# Nanobody mutations against the putative HTH-type transcriptional regulator YybR

The binder covers a mostly helical surface of YybR, a putative transcriptional regulator from Pseudomonadota, where charged side chains lie among hydrophobic ones. Structures and outcomes alike come from a prediction model, and nothing is measured in the lab.

Target sequence: MTKPTQKRGTGCPVTFALDSFGDRWSLIIIRDIMVHGKKTYTAFLESDESIATNILINRLKQLETDGIVKKTRDPENRRSYTYTLTSKGRDLAPVLMEMIRWSGKYDTRPEAMKDAANAITQDPEDFERRLRETAP

Starting nanobody (VHH): QVQLQESGGGLVQPGGSLRLSCAASGTGAILSSAGWYRQAPGKERELVASIYGKGNTKYAESVEGRFTISRDNVKNTLYLQMNSLKPEDTAMYYCRDAIHESWGQGTQVTVSS

A model of the two together, with the target as the first chain:
Amino acid sequence: MTKPTQKRGTGCPVTFALDSFGDRWSLIIIRDIMVHGKKTYTAFLESDESIATNILINRLKQLETDGIVKKTRDPENRRSYTYTLTSKGRDLAPVLMEMIRWSGKYDTRPEAMKDAANAITQDPEDFERRLRETAP
Amino acid sequence: QVQLQESGGGLVQPGGSLRLSCAASGTGAILSSAGWYRQAPGKERELVASIYGKGNTKYAESVEGRFTISRDNVKNTLYLQMNSLKPEDTAMYYCRDAIHESWGQGTQVTVSS
Repeated sequence: MTKPTQKRGTGCPVTFALDSFGDRWSLIIIRDIMVHGKKTYTAFLESDESIATNILINRLKQLETDGIVKKTRDPENRRSYTYTLTSKGRDLAPVLMEMIRWSGKYDTRPEAMKDAANAITQDPEDFERRLRETAP
Repeated sequence: QVQLQESGGGLVQPGGSLRLSCAASGTGAILSSAGWYRQAPGKERELVASIYGKGNTKYAESVEGRFTISRDNVKNTLYLQMNSLKPEDTAMYYCRDAIHESWGQGTQVTVSS
């Protein structure tokens, strides 16, 4: 399956979500926008997760086509673009938060970071507000 | 996006007190879910104290009753009041914004007999 926009047509809401961001990289791009405030192609390439250039280009195009991100010309550098979330994209904040909570419960490795999951557990409304403010 | 700057470390005698500060800048954001960590030479970084959006707090057993975490939402600053300091408290102290996953540079606390 090499075409990321292929829809299955079942009407299943899980399938709809997976067709939009069910690959290994789309939610990492969303995380980089919401958590780290990244906006540029170069910034996304510097991800701790080591995304390959061809994958990044493809995923950014698909997220734009699906209406999750908006690509605009950088007002300070006309040869460059910035990527921001749409309203549809910002509504992924709760999805990302539930992934963090699930991972916090089950990841037992010594390097597992627990503070985000703890913050979500203690005050989920504050956590979501802060994510949305990072990606306005 | 969020930049954190710790201060208030120094050299102190056992039983003494220090107050650490962590100023957040670059966002206008309040440190709503944040914590203090410490790392002694040759040891792993460990959680010392946390404060969350509703103001509730948690402490490591080794510091409970001696250390108090607090914040000033107007100054966007996180504090750690450290009382009854012991040589075992000697470490580099870091603040961390749990929501944006940011670390500060650290401030050294040395408790010398």

Numbering is sequential along each chain. Mutations are always in the binder, and each candidate is made from and compared with the template, the best design so far.

Candidate 1. Ser32Gln + Tyr52Val + Ala98Ser is a much poorer predicted binder. In the template, Ser32 of CDR1 hydrogen-bonds to target Asp126 and Arg130, Tyr52 of CDR2 lies against target Asn118, Ala119 and Gln122, and Ala98 of CDR3 rests on target Asp115. The candidate has no reliable pose, so its contacts are unknown, though disturbing all three loops may cost several footholds at once.

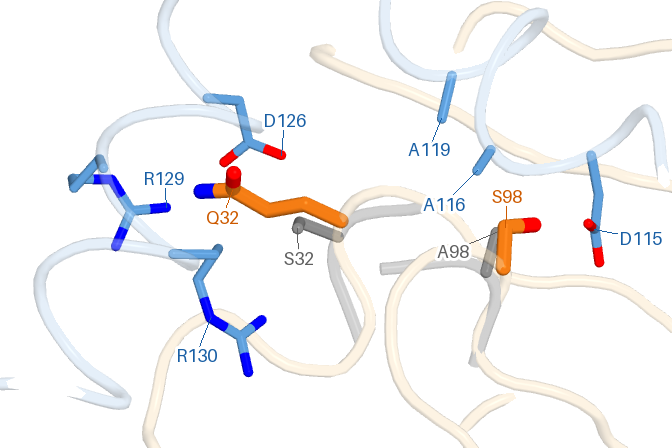
Ala98Ser and Ser32Gln are overlaid on the template's pose near target Asp115, Asp126 and Arg130, with old side chains gray, new ones orange and target residues blue. Each close-up shows one of several predicted models, with close polar atoms joined by dashes; some don't hold up in repeat predictions, and the text doesn't count them.

Candidate 2. With Ser33Leu + Lys54Arg, predicted affinity decreases sharply. Ser33 of CDR1 only grazes target Ala119 and Asp126, while Lys54 of CDR2 lies on target Asp123 and hydrogen-bonds to it through the backbone. Arginine keeps the charge, so leucine's bulk is a plausible culprit, but the model cannot place this candidate well enough to check.

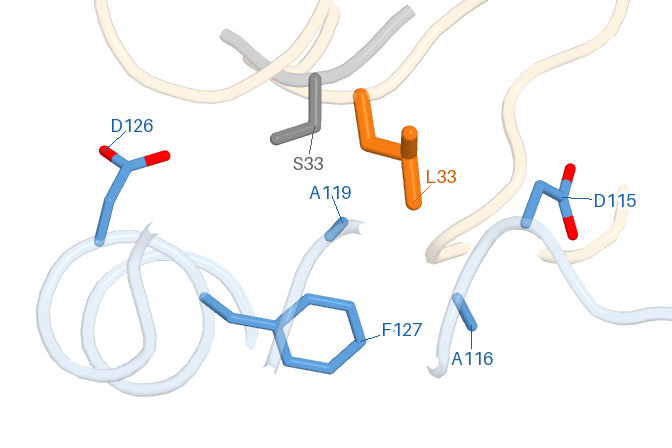
Ser33Leu is shown near target Ala119, Asp126 and Phe127.

Candidate 3. Ser32Gly + Arg96Leu + Ala98Ser is predicted to destabilize the complex greatly. Glycine lacks the hydroxyl that Ser32 offers to target Asp126 and Arg130, and leucine cannot reproduce the salt bridge from Arg96 in CDR3 to target Asp115. Either loss could matter, as could the polar group added at position 98; no dependable pose emerges.

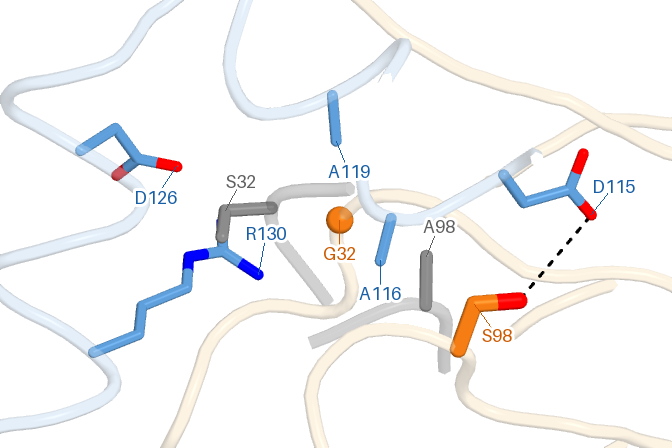
Ala98Ser and Ser32Gly are shown with target Asp115, Asp126 and Arg130.

Candidate 4. Arg96Trp + Asp97Glu + Ile99Leu makes the modelled interaction far weaker. These CDR3 mutations remove the charge paired with target Asp115, lengthen an acid at the edge of target Arg130, and reshape the side chain lying against target Phe127 and Arg130. The placement is too uncertain to explain the drop, and the starting design remains the template.

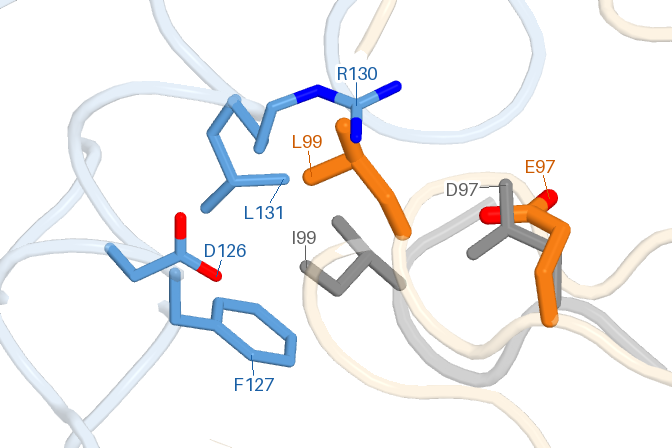
Ile99Leu and Asp97Glu are overlaid on the template's pose beside target Asp126, Phe127, Arg130 and Leu131.

Candidate 5. With Ile30Arg + His100Leu, predicted affinity increases greatly. Position 30 in CDR1 keeps its backbone hydrogen bond to target Arg130, and the arginine adds packing there and a salt bridge to target Glu133, despite the nearby positive charges of target Arg129 and Arg130. In CDR3, Leu100 trades histidine's hydrogen bonds to target Arg130 and Thr134 for hydrophobic contact with target Val35. Elsewhere, binder Asp97 pairs with target Arg130, framework Tyr37 meets target Met113, and binder Glu101 hydrogen-bonds to target His36, while the backbone bond from binder Lys54 is lost. Either mutation may drive the gain, and both enter the template.

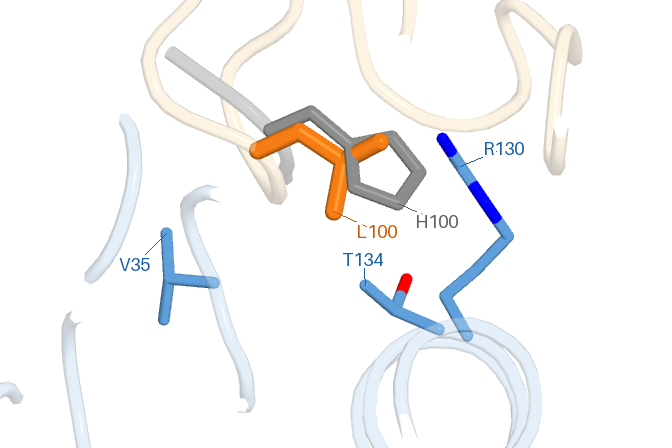
His100Leu is shown with target Val35, Arg130 and Thr134.

Candidate 6. Gly53Ser + Glu101Gln is a better predicted binder. Where glycine in CDR2 hardly reaches the target, Ser53 hydrogen-bonds to target Asp123 and sits against both it and Asp126. Gln101 in CDR3 gives up glutamate's hydrogen bond to target His36, keeps contact with target Val35 and adds Ala116. A hydroxyl plausibly suits the two acids, and a neutral side chain the nonpolar pair. Both mutations are carried forward.

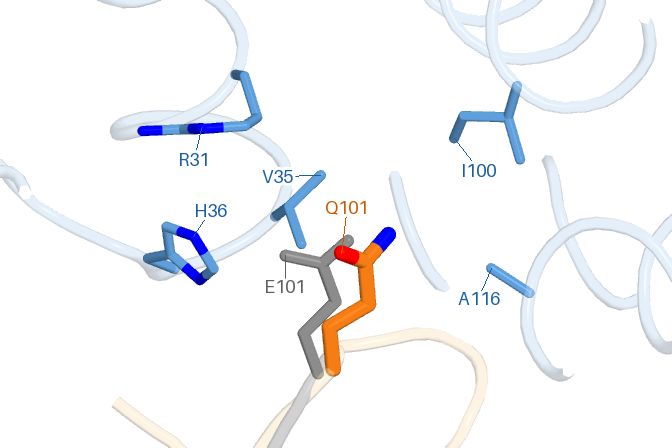
Glu101Gln is shown among target Arg31, Val35, His36, Ile100 and Ala116.

Candidate 7. Thr27Ser + Tyr52Asp + Lys54Asn is far inferior by the score. Position 27 in CDR1 just brushes target Thr134 either way. Asp52 keeps the ring's contact with target Gln122 but loses Asn118, and Asn54 scarcely reaches target Asp123. Binder Asn56 loses its hydrogen bond to target Gln122, and framework Tyr37 and Trp103 leave target Met113. New contacts near the binder's N-terminus apparently do not make up for these losses.

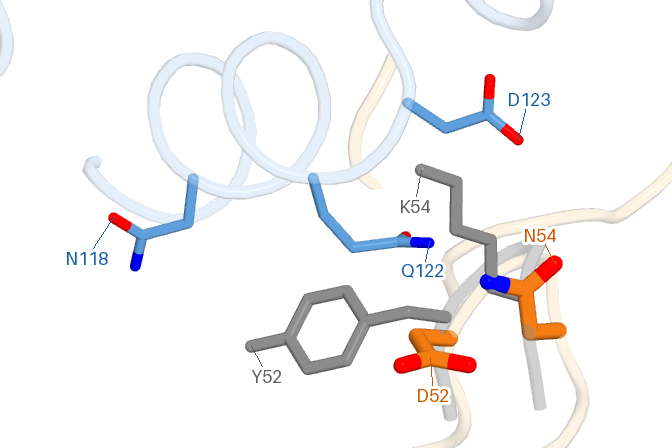
Tyr52Asp and Lys54Asn are shown with target Asn118, Gln122 and Asp123.

Candidate 8. Ser53Gly + Gln101Arg is predicted to destabilize the complex severely. Glycine forfeits the hydrogen bond to target Asp123. Arg101 leaves target Val35 and Ala116 for Met113 and a salt bridge with Asp48. Meanwhile CDR1 loses hydrogen bonds to target Arg130 and a salt bridge that binder Arg30 makes with target Asp126 in the template. The new charge pair may come at the price of shifting the binder.

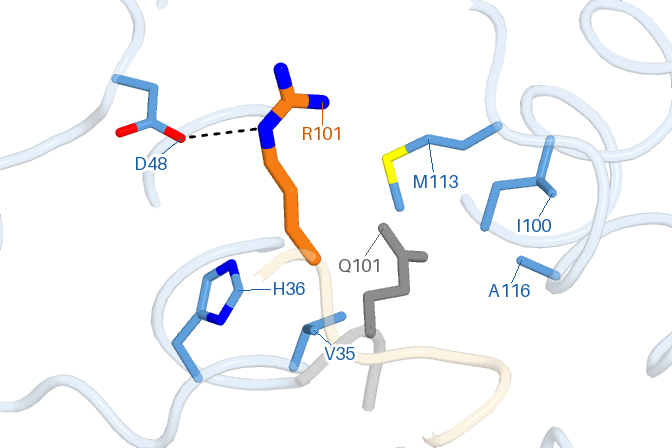
Gln101Arg is shown with target Val35, Asp48, Met113 and Ala116.

Candidate 9. The modelled interaction gets much weaker with Ser32Pro + Gln101Leu. Proline touches target Arg130 but replaces neither of serine's hydrogen bonds. Leu101 moves from target Val35 and Ala116 to Arg31, His36 and Met113, while binder Tyr37 swaps target Met113 for a hydrogen bond to Asp115. The added hydrophobic contact seems not to repay the lost polar anchor.

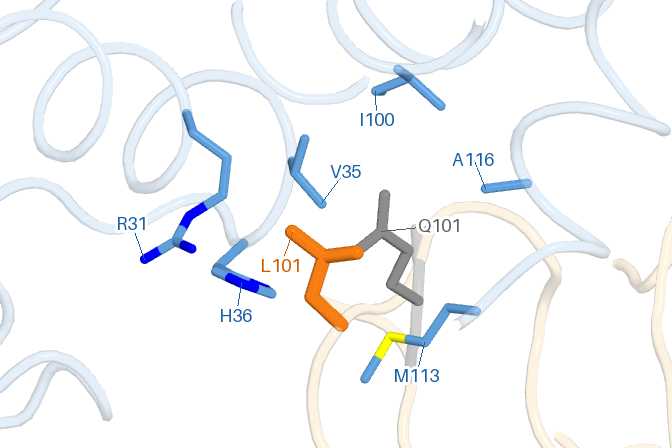
Gln101Leu is shown among target Arg31, Val35, His36, Met113 and Ala116.

Candidate 10. Gly28Ala + Ser32Asp + Ile99Glu is a far poorer predicted binder. The model finds no convincing pose, so only the template's contacts offer clues. Alanine could strain CDR1 where the Gly28 backbone hydrogen-bonds to target Arg130, Asp32 would put one acid beside another, target Asp126, and Glu99 would press a charge against target Phe127.

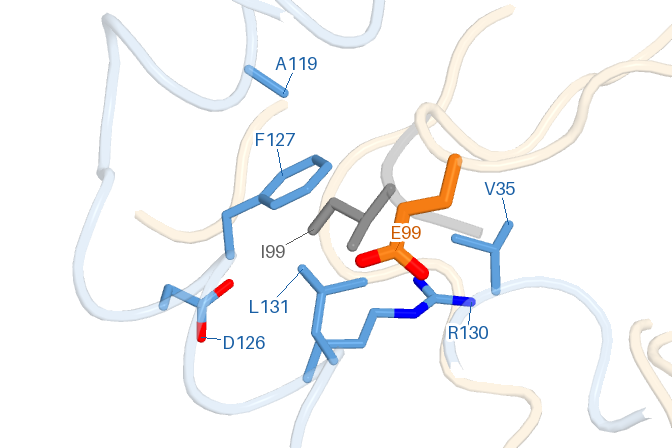
Ile99Glu is shown near target Asp126, Phe127, Arg130 and Leu131.

Candidate 11. Predicted affinity decreases with Ser53Ala + Gln101Ala. Ala53 still rests on target Asp123 and Asp126 but has no hydroxyl to bond with, and Ala101 only skims target Val35 and His36. Binder Gly28 also loses its bond to target Arg130. This is consistent with the serine's hydroxyl or the glutamine's reach being useful, without separating them.

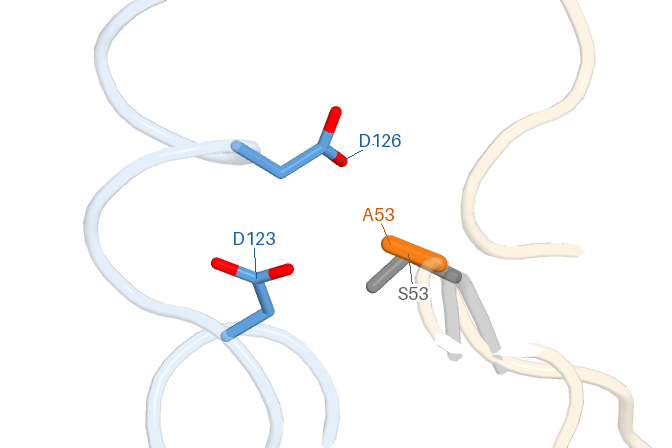
Ser53Ala is shown beside target Asp123 and Asp126.

Candidate 12. Asn56Asp + Arg96Phe is inferior by the score. In CDR2, Asp56 loses asparagine's hydrogen bond to target Gln122. Phe96 lies against target Met113 and Asp115 as arginine does, but cannot form the salt bridge. Binder Tyr37 gains a hydrogen bond to target Asp115, while binder Gly28 loses its bond to target Arg130. Packing alone appears to be an incomplete substitute for the polar pairings.

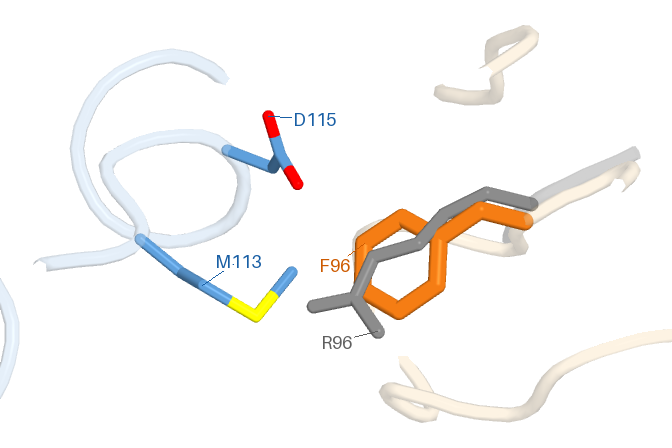
Arg96Phe is shown with target Met113 and Asp115.

Candidate 13. Ala29Ser + Lys58Glu + Ile99Val is predicted to stabilize the complex. Ser29 in CDR1 gains only a glancing contact with target Arg130, position 58 in CDR2 has no consistent partner before or after, and the smaller Val99 keeps isoleucine's contacts with target Phe127 and Arg130. The contacts do not explain the gain. All three mutations join the template.

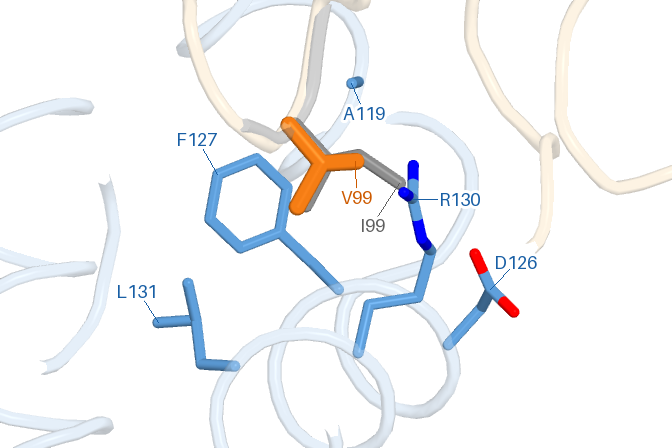
Ile99Val is shown with target Ala119, Asp126, Phe127, Arg130 and Leu131.

Candidate 14. With Ser32Tyr + Tyr52Asn + Leu100Phe, predicted affinity decreases steeply. Tyr32 lies on target Asp126 and Arg130 without serine's hydrogen bonds. Asn52 bonds to target Gln122 but gives up the ring's broad contact, and Phe100 exchanges packing on target Val35 and Thr134 for a backbone bond to His36. Binder Gly28 and Arg30 also lose their bonds to target Arg130 and Asp126, respectively, suggesting that CDR1 is displaced.

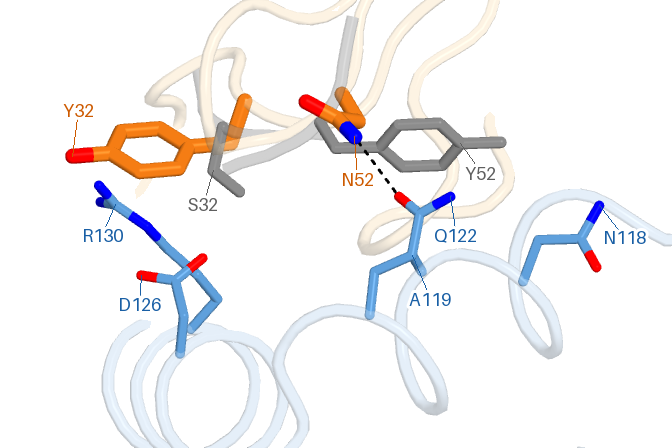
Ser32Tyr and Tyr52Asn are shown with target Asn118, Ala119, Gln122, Asp126 and Arg130.

Candidate 15. Ala98His + Val99Tyr leaves the modelled interaction much weaker. Both larger residues gain contacts: His98 reaches target Ala119 as well as Asp115, and Tyr99 hydrogen-bonds to target Asp126 and the Phe127 backbone. However, binder Arg30 loses its salt bridge to target Asp126, binder Tyr37 leaves target Met113, and binder Gln101 leaves target Ala116. The extra bulk probably disrupts the surrounding fit.

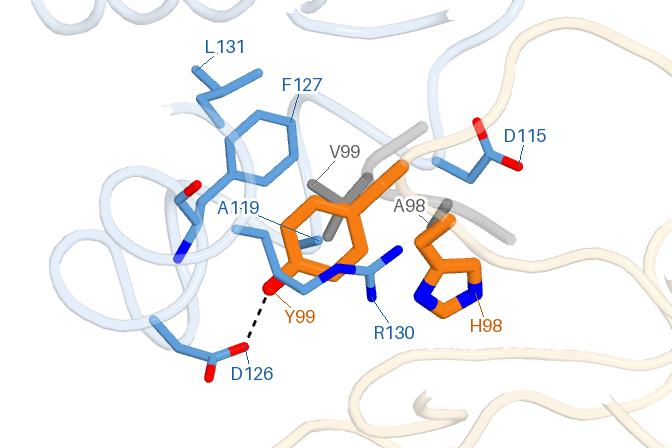
Val99Tyr and Ala98His are shown with target Asp115, Ala119, Asp126, Phe127 and Arg130.

The best design is candidate 13, a far better predicted binder than the start, with a confidently modelled interface. It carries Ala29Ser + Ile30Arg + Gly53Ser + Lys58Glu + Ile99Val + His100Leu + Glu101Gln.

Final sequence: QVQLQESGGGLVQPGGSLRLSCAASGTGSRLSSAGWYRQAPGKERELVASIYSKGNTEYAESVEGRFTISRDNVKNTLYLQMNSLKPEDTAMYYCRDAVLQSWGQGTQVTVSS

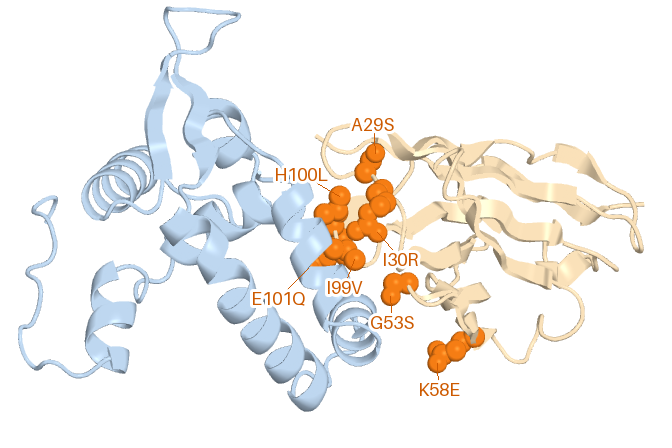
The final complex is shown with the target pale blue, the binder pale orange and the side chains that differ from the start as orange spheres.

The predictions favor a polar network around target Asp126 and Arg130, though no mutation is tested alone. In the binder, this means Gly28 for its backbone bond, a long cation at 30 reaching target Asp126 and Glu133, a small hydroxyl at 32 and an acid at 97. CDR2 does best with an aromatic ring at 52 over target Asn118, Ala119 and Gln122, serine at 53 and lysine at 54 by target Asp123, and an amide at 56 for target Gln122. In CDR3, the predictions favor arginine at 96 for target Asp115, alanine at 98, a compact branched hydrophobe at 99 on target Phe127, and leucine at 100 and glutamine at 101 by target Val35, with framework Tyr37 and Trp103 on target Met113. They argue against replacing Ser32, Tyr52 or Arg96, adding bulk at 98 and 99, and gaining new contacts at the expense of CDR1's hold on the target.